Student: The target is a DinB-like domain-containing protein from the Bacteroidota/Chlorobiota group.

Target sequence: MNSYYKKGPVPALLRVYNNTINEFISFLKIISNEEYIFIADAEAEDKDCRSIQTIISHIVNSGYGYAHYIRGAINVPSVRPDYKLILHGEIEKSLMNVFKFTEETFAGKEISYDEIDEKIVLTPWNNDLYSIESILEHAIVHILRHKNQIERFLEKIKIN

Starting minibinder: MRRRRVKFSREEIEEIADRIRPYSPDFANALLRLVDEYGRDEISPYLAYVIERFLNGDDDDWD

The predicted pose of the binder on its target:
């Protein structure tokens, strides 16, 4: 039986995350390699925001990070993949692999509605602890925010 | 310190989604899908905070 259809907060969040990733992959299919690598904002202070390619590479790296932090909190052994610059032809596989890595984090685990809201996840970006729920919600919204950013980049390319 | 979950009626959630939709149709749809998948008419405290900042034009501090 496929655990993807299980009840509970983690399966629910994972289904939304998977849907968000799949919709994002479909959106990205309209982007040519020339558009993908174009440096649309060479002056951006955040180097991860200078091209669609660096934005996608950032999304993949961050997604592995979120799962890695959760694994630390629930004592799942974890080797976080190194940062890689994602080539245009690698987009779909790379995003699907982030989802698989996230899904595997919870293999054989059942997390209750009470447990998912517990602030147990240590992250490197501040001193506050996060809940598993908040990290997974953050992962979903992170993709949506960057899609808006990519849409703005595509408008810049058209104007030039 | 424990933060309480925020409950919304389904109508309130749909109003929130409608406010988001001009800025991000995908976010509006993701919110509604999450509520449907959870099977509860509520939004987590974290997500409520993110939505509020987004609607006030504050979208920095993303990781």
């Amino acid at each position: 039986m496929n655990s993807y259809y299980k009840k509970g907060p983690v399966p629910a969040l994972l289904r939304v995350y998977n849907n968000t990733i799949n919709e994002f992959i479909s959106f990205l299919k309209i982007i040519s390699n020339e558009e993908y690598i174009f440096i649309a904002d060479a002056e951006a202070e955040d180097k991860d925001c200078r091209s669609i390619q660096t934005i996608i590479s950032h999304i993949v790296n961050s997604g592995y990070g979120y799962a890695h932090y959760i694994r630390g909190a629930i004592n799942v052994p974890s080797v976080r993949p190194d940062y890689k610059l994602i080539l245009h032809g690698e987009i779909e596989k790379s995003l699907m692999n982030v989802f698989k890595f996230t899904e595997e984090t919870f293999a054989g685990k059942e997390i209750s509605y009470d447990e998912i809201d517990e602030k147990i996840v240590l992250t490197p970006w501040n001193n506050d602890l996060y809940s598993i729920e908040s990290i997974l919600e953050h992962a979903i919204v992170h993709i949506l925010r960057h899609k808006n950013q990519i849409e703005r980049f595509l408008e810049k390319i058209k104007i030039n | 310190m424990r933060r309480r979950r925020v409950k919304f009626s389904r109508e309130e959630i749909e109003e929130i989604a409608d406010r988001i939709r001009p800025y991000s149709p995908d976010f509006a749809n993701a919110l509604l899908r999450l509520v449907d998948e959870y099977g509860r008419d509520e939004i987590s405290p974290y997500l409520a905070y993110v939505i509020e900042r987004f609607l006030n034009g504050d979208d920095d501090d993303w990781d």

All structures and binding effects discussed here are computed predictions, not measurements.

The first candidate carries S44G, D59A and D63N. Binder Ser44 hydrogen-bonds to target Glu137, while Asp59 and Asp63 in the binder's tail only graze the target. Is binding preserved, improved or reduced?

Tutor: Predicted to be roughly preserved, so the starting design remains the incumbent, our running best. Gly44 loses that bond, and neither new tail residue makes steady contact. Binder Leu47 gains a backbone hydrogen bond to target Glu137, which may compensate.

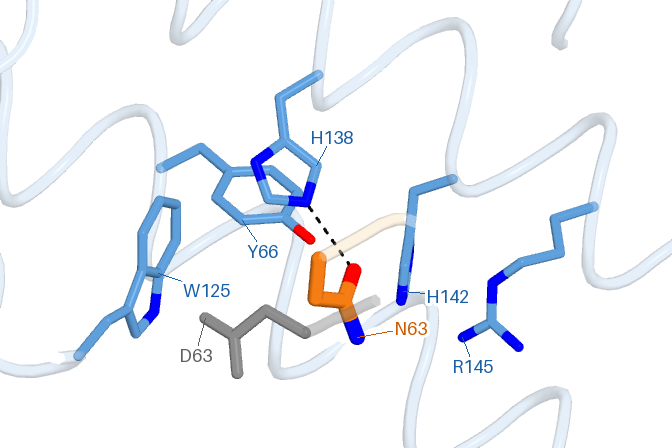
D63N near target His138, His142 and Arg145, with the old side chain gray, the new one orange and target residues blue. Each close-up shows one of several predicted models, with close polar atoms joined by dashes; a bond that most other predictions lack is treated as absent in the text.

Student: Binder Ala30, in helix 2, brushes target Val16 and Leu144. In the tail, Asp59 grazes target Arg145 and Asp60 has no steady partner. What is the expected effect of A30V, D59Y and D60K?

Tutor: They are expected to enhance binding, and this becomes the incumbent. Val30 rests against target Leu144, while Tyr59 and Lys60 only skim target Arg145. A larger nonpolar side chain plausibly fills space beside the leucine, though no edit is isolated.

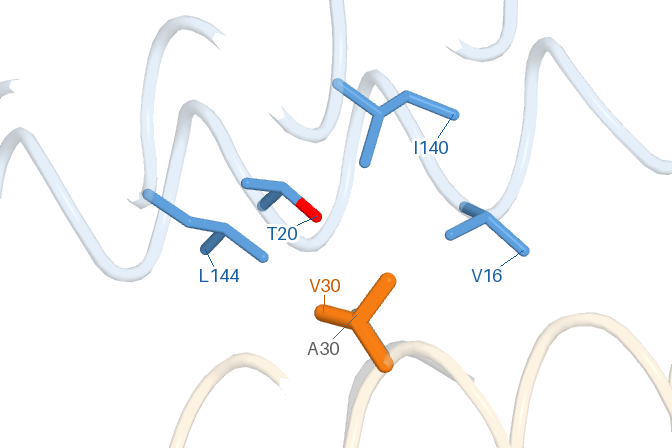
A30V among target Val16, Thr20, Ile140 and Leu144.

Student: Binder Arg5, Asp26 and Glu37 form salt bridges with target Glu133, Lys147 and Arg15, respectively. Quick check on R5M, D26K and E37L: gain, loss or wash?

Tutor: A large predicted loss. No reliable bound arrangement emerges, so the new contacts are unknown. Removing two complementary charges and reversing another is the likely cause.

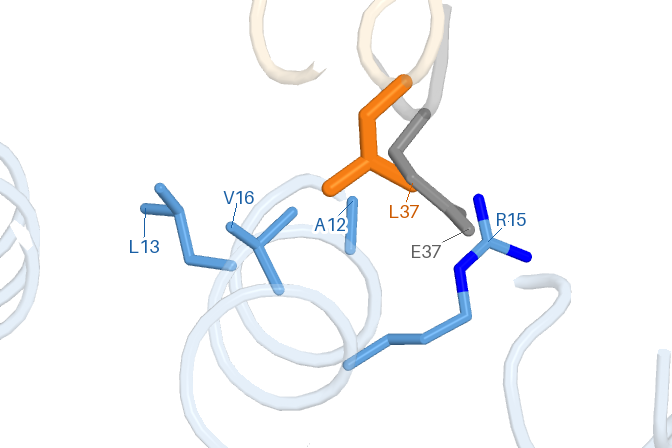
E37L beside target Ala12, Leu13, Arg15 and Val16.

Student: Binder Met1 has no steady contact, Arg5 pairs with target Glu133, and Glu37 lies against target Ala12, Arg15 and Val16. Do M1R, R5F and E37S preserve, improve or reduce binding?

Tutor: They greatly reduce predicted binding. Arg1 and Phe5 find no lasting partner, Ser37 reaches only target Ala12, and binder Tyr38 loses hold of target Tyr113. Again, the missing salt bridges probably matter.

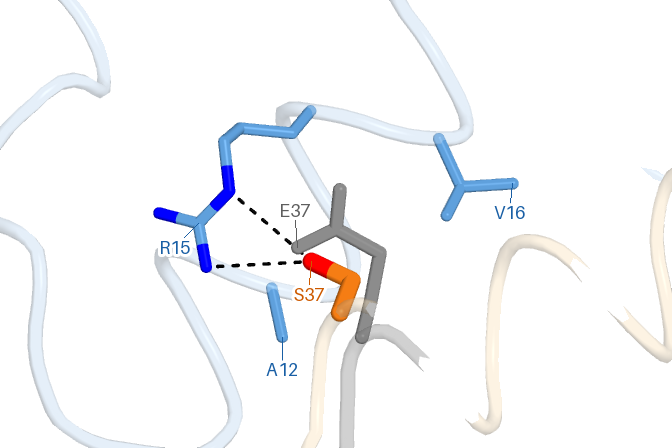
E37S with target Ala12, Arg15 and Val16.

Student: What should I expect from L34V, Y38L and W62Y? Binder Leu34 touches target Val16. Tyr38 covers target Pro9, Ala12, Leu13 and Tyr113 and hydrogen-bonds to Glu133, while Trp62 meets target Leu144 and Arg145.

Tutor: Stronger predicted binding, so all three edits carry forward. Val34 touches target Leu13 and Val16. Leu38 sits against target Pro9 and Leu13, keeping a backbone hydrogen bond to Tyr113, and Tyr62 only grazes target Arg145. Binder Arg5 adds a salt bridge to target Asp117. Smaller nonpolar side chains may seat helix 2 better.

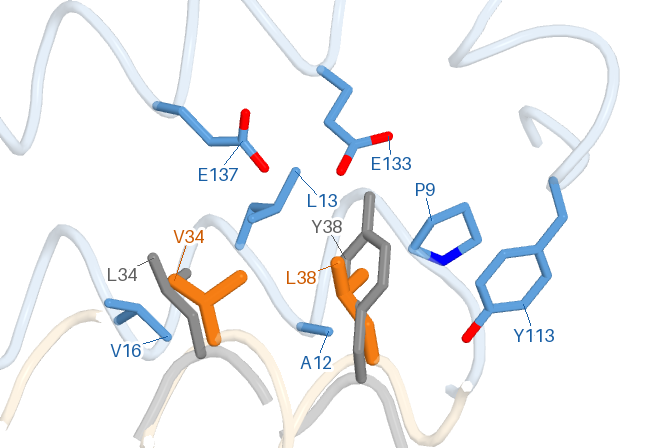
Y38L and L34V near target Pro9, Leu13, Val16 and Tyr113.

Student: Binder Ser44 hydrogen-bonds to target Glu137, Leu47 leans on that glutamate, and Tyr46 spans target Ser134, Glu137, His138 and Val141. S44V, Y46G and L47A: gain, loss or wash?

Tutor: A heavy loss in the model. The binder shifts, and its Arg5 loses both salt bridges. Val44 makes only glancing contact, Gly46 forms a backbone hydrogen bond to target Glu137, and Ala47 meets target Val141. Stripping bulk from helix 3 probably removes a support, and glycine may also loosen the helix.

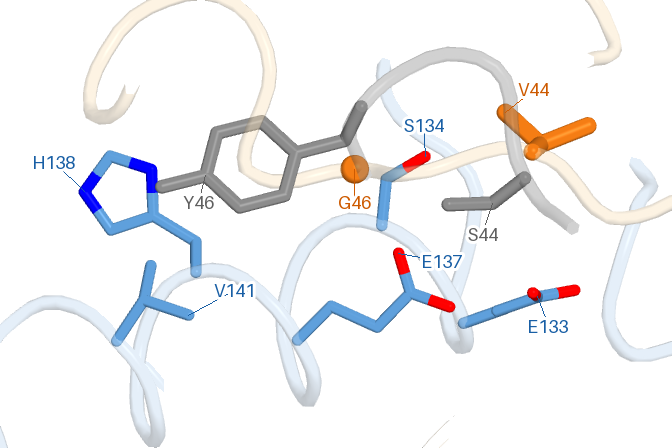
Y46G and S44V near target Glu133, Ser134, Glu137, His138 and Val141.

Student: Is binding preserved, improved or reduced after R40E, Y46F and Y62W? Binder loop residue Arg40 touches target Tyr113 and pairs with Glu133. Tyr46 covers the patch around target His138, and Tyr62 skims target Arg145.

Tutor: Reduced, by prediction. Glu40 still touches target Tyr113 but loses the salt bridge. Phe46 keeps the patch except target Ser134, and Trp62 engages target Val141 and Arg145. A negative charge near the target's acidic residues is the likeliest liability.

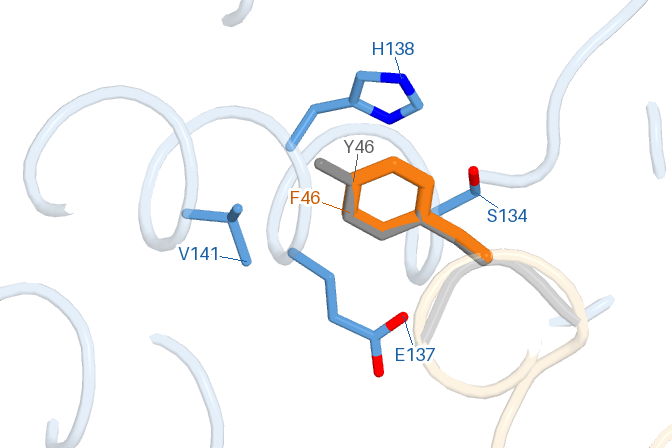
Y46F against target Ser134, Glu137, His138 and Val141.

Student: Binder Arg5 bridges to target Asp117 and Glu133, Arg33 touches target Val16, and Glu37 pairs with target Arg15. What effect is expected from R5E, R33Q and E37A?

Tutor: They are expected to diminish binding. Glu5 puts a like charge beside target Asp117, and Ala37 reaches only target Ala12. Gln33 adds a hydrogen bond to target Asn19, apparently too little to replace the charge pairs.

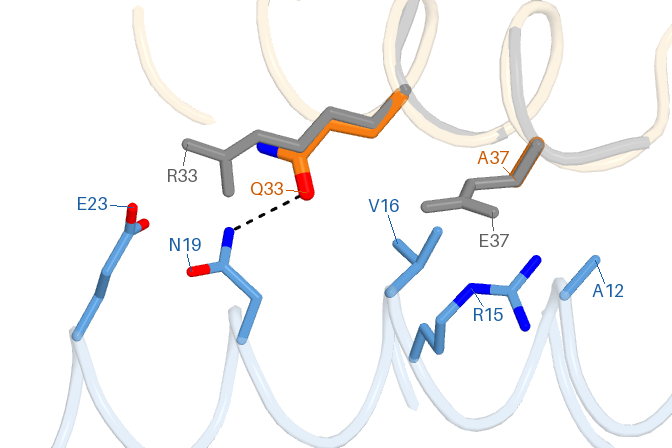
E37A and R33Q near target Ala12, Arg15, Val16 and Asn19.

Student: Gain, loss or wash for D26Y, Y62P and D63W? Binder Asp26 touches target Leu144 and pairs with Lys147, Tyr62 brushes target Arg145, and Asp63 has no steady contact.

Tutor: A large computed loss. Tyr26 trades the salt bridge for hydrogen bonds to target Lys147 and Glu151. Pro62 disengages, although Trp63 reaches target Val141 and Arg145. The missing charge or a tail constrained by proline could be responsible.

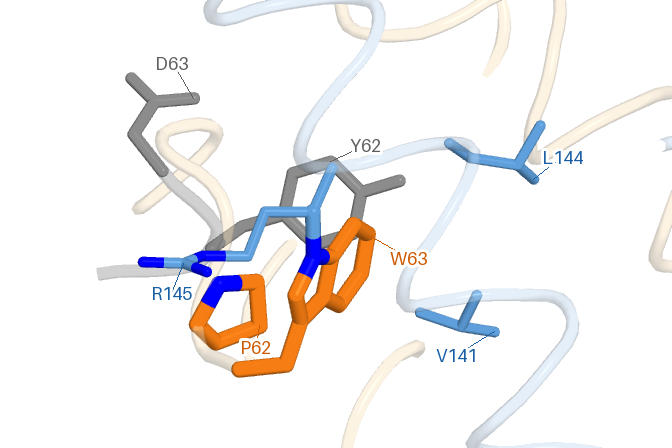
D63W and Y62P near target Val141, Leu144 and Arg145, with the old binder laid onto the new pose.

Student: Binder Phe27, in helix 2, lies on target Val141 and Leu144. Tyr46 covers its usual patch, and Asp61 grazes target Arg145. Do F27E, Y46F and D61Y preserve, improve or reduce binding?

Tutor: Predicted binding is sharply reduced. Glu27 gains a salt bridge to target Arg145 but loses Val141. Phe46 keeps the same partners, and Tyr61 leans on target Arg145. Replacing a ring with a charge on a nonpolar surface is probably costly.

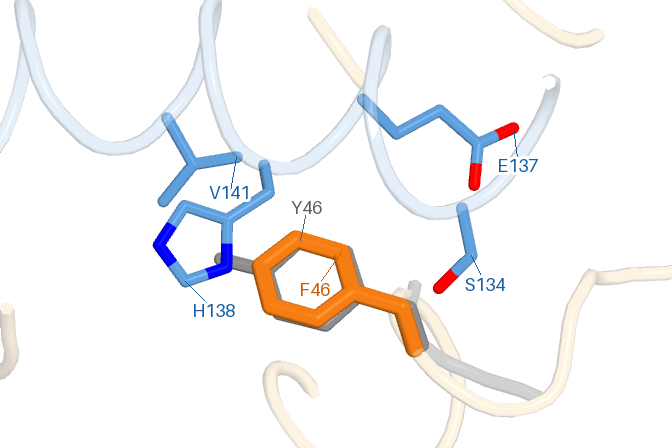
Y46F beside target Ser134, Glu137, His138 and Val141.

Student: Binder loop residue Ser24 has no steady partner, Tyr46 sits by target His138, and Tyr62 skims target Arg145. What is expected of S24Q, Y46F and Y62W?

Tutor: Essentially no effect on predicted binding, so the incumbent stays. Gln24 hydrogen-bonds to target Asn148, Phe46 loses target Ser134, and Trp62 meets target Val141 and Arg145. The added contacts bring no clear net benefit.

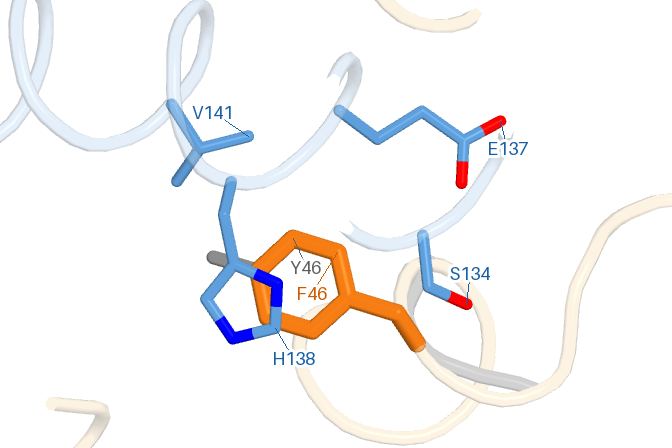
Y46F with target Ser134, Glu137, His138 and Val141.

Student: S24V, F27Y and R33E: gain, loss or wash? Binder Ser24 is unengaged, Phe27 covers target Val141 and Leu144, and Arg33 touches target Val16.

Tutor: A large predicted loss. Val24 stays unengaged, while Tyr27 keeps its packing and hydrogen-bonds to the backbone of target Arg145. Glu33 still touches target Val16 but sits near Glu23. Repulsion there, or the cost of burying the tyrosine hydroxyl, may explain it.

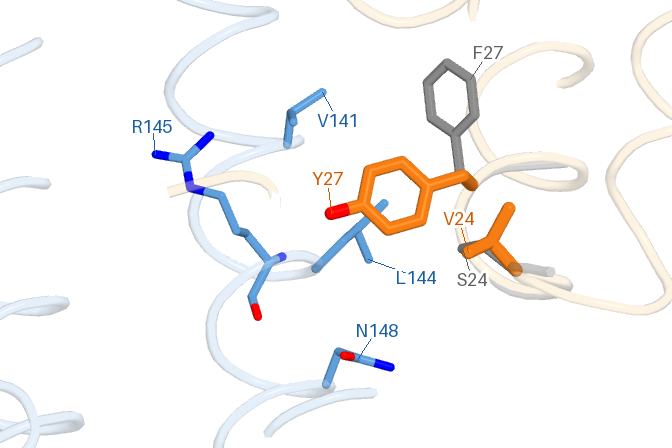
F27Y and S24V near target Val141, Leu144, Arg145 and Asn148.

Student: Binder Ser24 and Asp63 lack steady contacts, and Tyr46 spans the patch from target Ser134 to Val141. Is binding preserved, improved or reduced with S24Q, Y46F and D63I?

Tutor: Improved in the prediction, making this the incumbent. Gln24 bonds to target Asn148, and Phe46 keeps the patch. Ile63 nestles against target His138, Val141, His142 and Arg145, with a backbone hydrogen bond to that arginine. Binder Arg40 also gains a salt bridge to target Asp117. Since S24Q and Y46F give a wash alongside Y62W, anchoring the tail through Ile63 seems the likeliest difference.

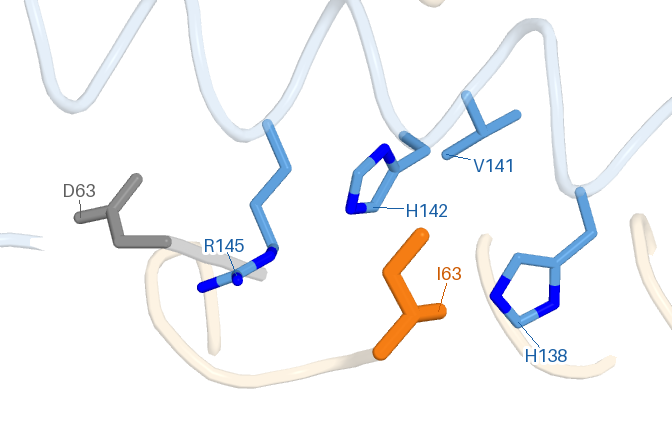
D63I among target His138, Val141, His142 and Arg145, with the old binder laid onto the new pose.

Student: What is the expected effect of A28S, R40I and Y59D? Binder Ala28 and Tyr59 have no steady target contact, while Arg40 bridges to target Asp117 and Glu133.

Tutor: Weaker binding is expected. Ile40 keeps the contact with target Tyr113 but neither bridge, and binder Phe46 loses target Ser134. Ser28 and Asp59 remain unengaged, so suspicion falls mainly on losing the arginine's charge.

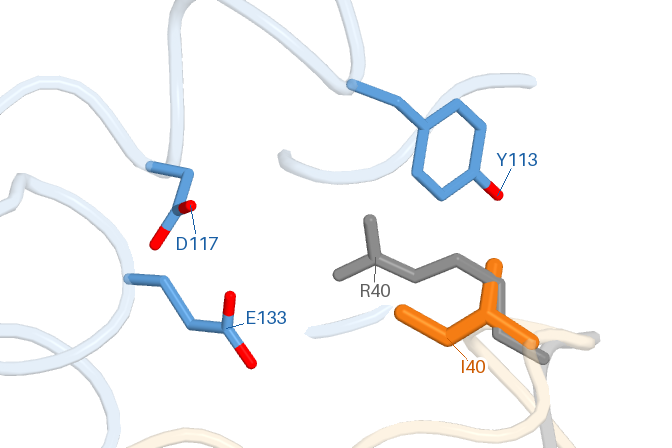
R40I near target Tyr113, Asp117 and Glu133.

Student: Binder Ser44 and Leu47 both meet target Glu137, and Ile63 holds the patch around target His142. Quick check on S44R, L47Y and I63L: gain, loss or wash?

Tutor: A steep modelled loss. Arg44 pairs with target Asp117, but binder Arg5 loses its bridge to target Glu133. Tyr47 touches target Glu137 and Val141, while Leu63 merely brushes target Arg145. The bulkier residues may disturb their neighbours, and leucine's shape may suit the tail site poorly.

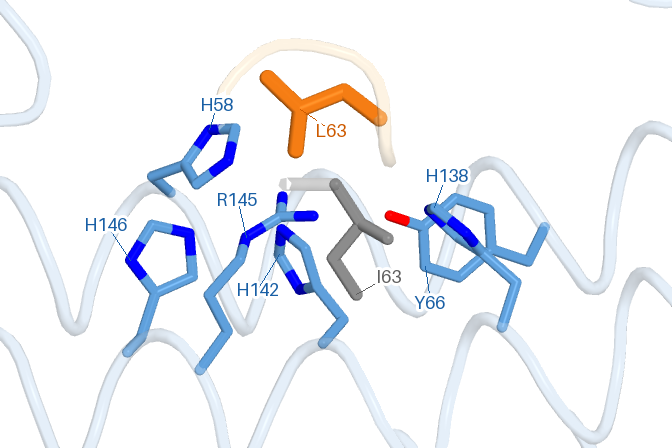
I63L near target His138, His142 and Arg145, with the old binder laid onto the new pose.

Student: Do R5Y, L38I and I63Q preserve, improve or reduce binding? Binder Arg5 pairs with target Asp117 and Glu133, Leu38 has its backbone bond to target Tyr113, and Ile63 sits against target His142 and its neighbours.

Tutor: They reduce computed binding. Tyr5 hydrogen-bonds to target Glu133 but cannot form salt bridges. Ile38 keeps target Pro9 and Leu13 yet loses the backbone bond, and Gln63 only skims target Arg145. Any of these losses could contribute.

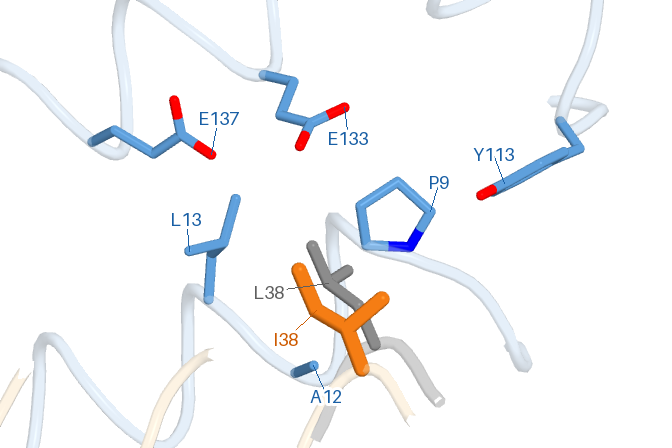
L38I beside target Pro9, Leu13 and Tyr113.

Student: Binder Glu37 pairs with target Arg15, Leu38 rests on target Pro9 and Leu13, and Leu47 touches target Glu137. What should E37L, L38M and L47F do?

Tutor: They are expected to diminish binding. Leu37 touches target Ala12 and Arg15 without a salt bridge. Met38 exchanges target Leu13 for packing against Ala12 and Tyr113, and Phe47 adds no partner. Every candidate that replaces binder Glu37 fares worse, suggesting its charge matters, though it never changes alone.

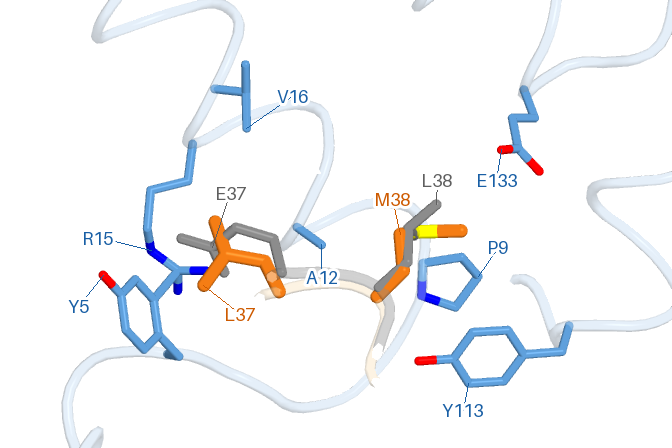
L38M and E37L near target Pro9, Ala12, Arg15 and Tyr113.

Student: R3K, Q24V and K60P: gain, loss or wash? Binder Arg3 lies near the like-charged target Lys119, and Gln24 bonds to target Asn148. Lys60 touches target Arg152 and makes a backbone hydrogen bond to Arg145.

Tutor: A predicted loss. Lys3 grazes target Lys119, and Val24 and Pro60 have no steady partners. Binder Ile63 loses target Val141 and its bond to Arg145. Proline may misdirect the tail, compounding the lost glutamine bond.

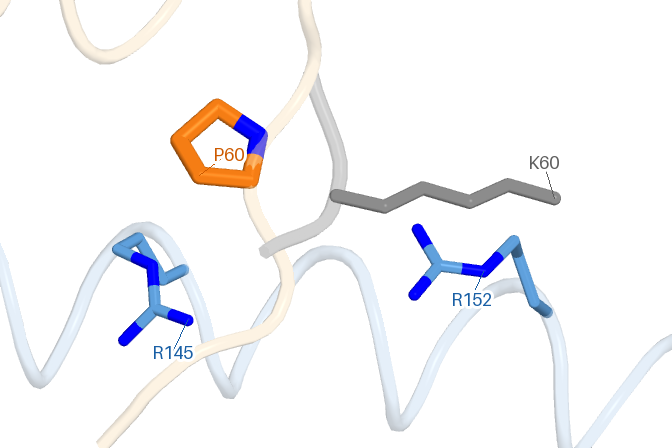
K60P with target Arg145 and Arg152.

Student: Which design is best overall?

Tutor: The incumbent carrying S24Q, A30V, L34V, Y38L, Y46F, D59Y, D60K, W62Y and D63I. It is predicted to bind far better than the start, with a confidently modelled interface.

Its sequence: MRRRRVKFSREEIEEIADRIRPYQPDFANVLLRVVDELGRDEISPFLAYVIERFLNGDYKDYI

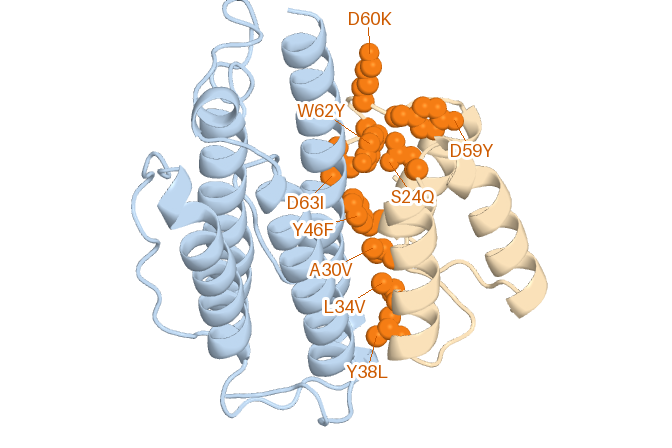
The final complex, with the target pale blue, the binder pale orange and side chains that differ from the start as orange spheres.

Student: What does this target want from a binder?

Tutor: The edits come in groups, so individual preferences are inferences. The predictions favor a nonpolar face on helix 2: Phe27 and Val30 against target Leu144 and its neighbours, and compact Val34 and Leu38 around target Leu13. They also favor an aromatic ring at binder position 46 over target His138 and Val141, and isoleucine at 63 to secure the tail.

Around that core they favor complementary charges: binder Arg5 and Arg40 facing target Asp117 and Glu133, Glu37 facing target Arg15, and Asp26 facing target Lys147. Binder Gln24 adds a hydrogen bond to target Asn148, of uncertain value alone.

They disfavor removing or reversing those charges, placing acids at binder positions 27 or 33, stripping bulk from helix 3, and putting proline in the tail. Even similar side chains, such as isoleucine at 38 or leucine at 63, appear in candidates with weaker predicted binding, so shape probably matters along with hydrophobicity.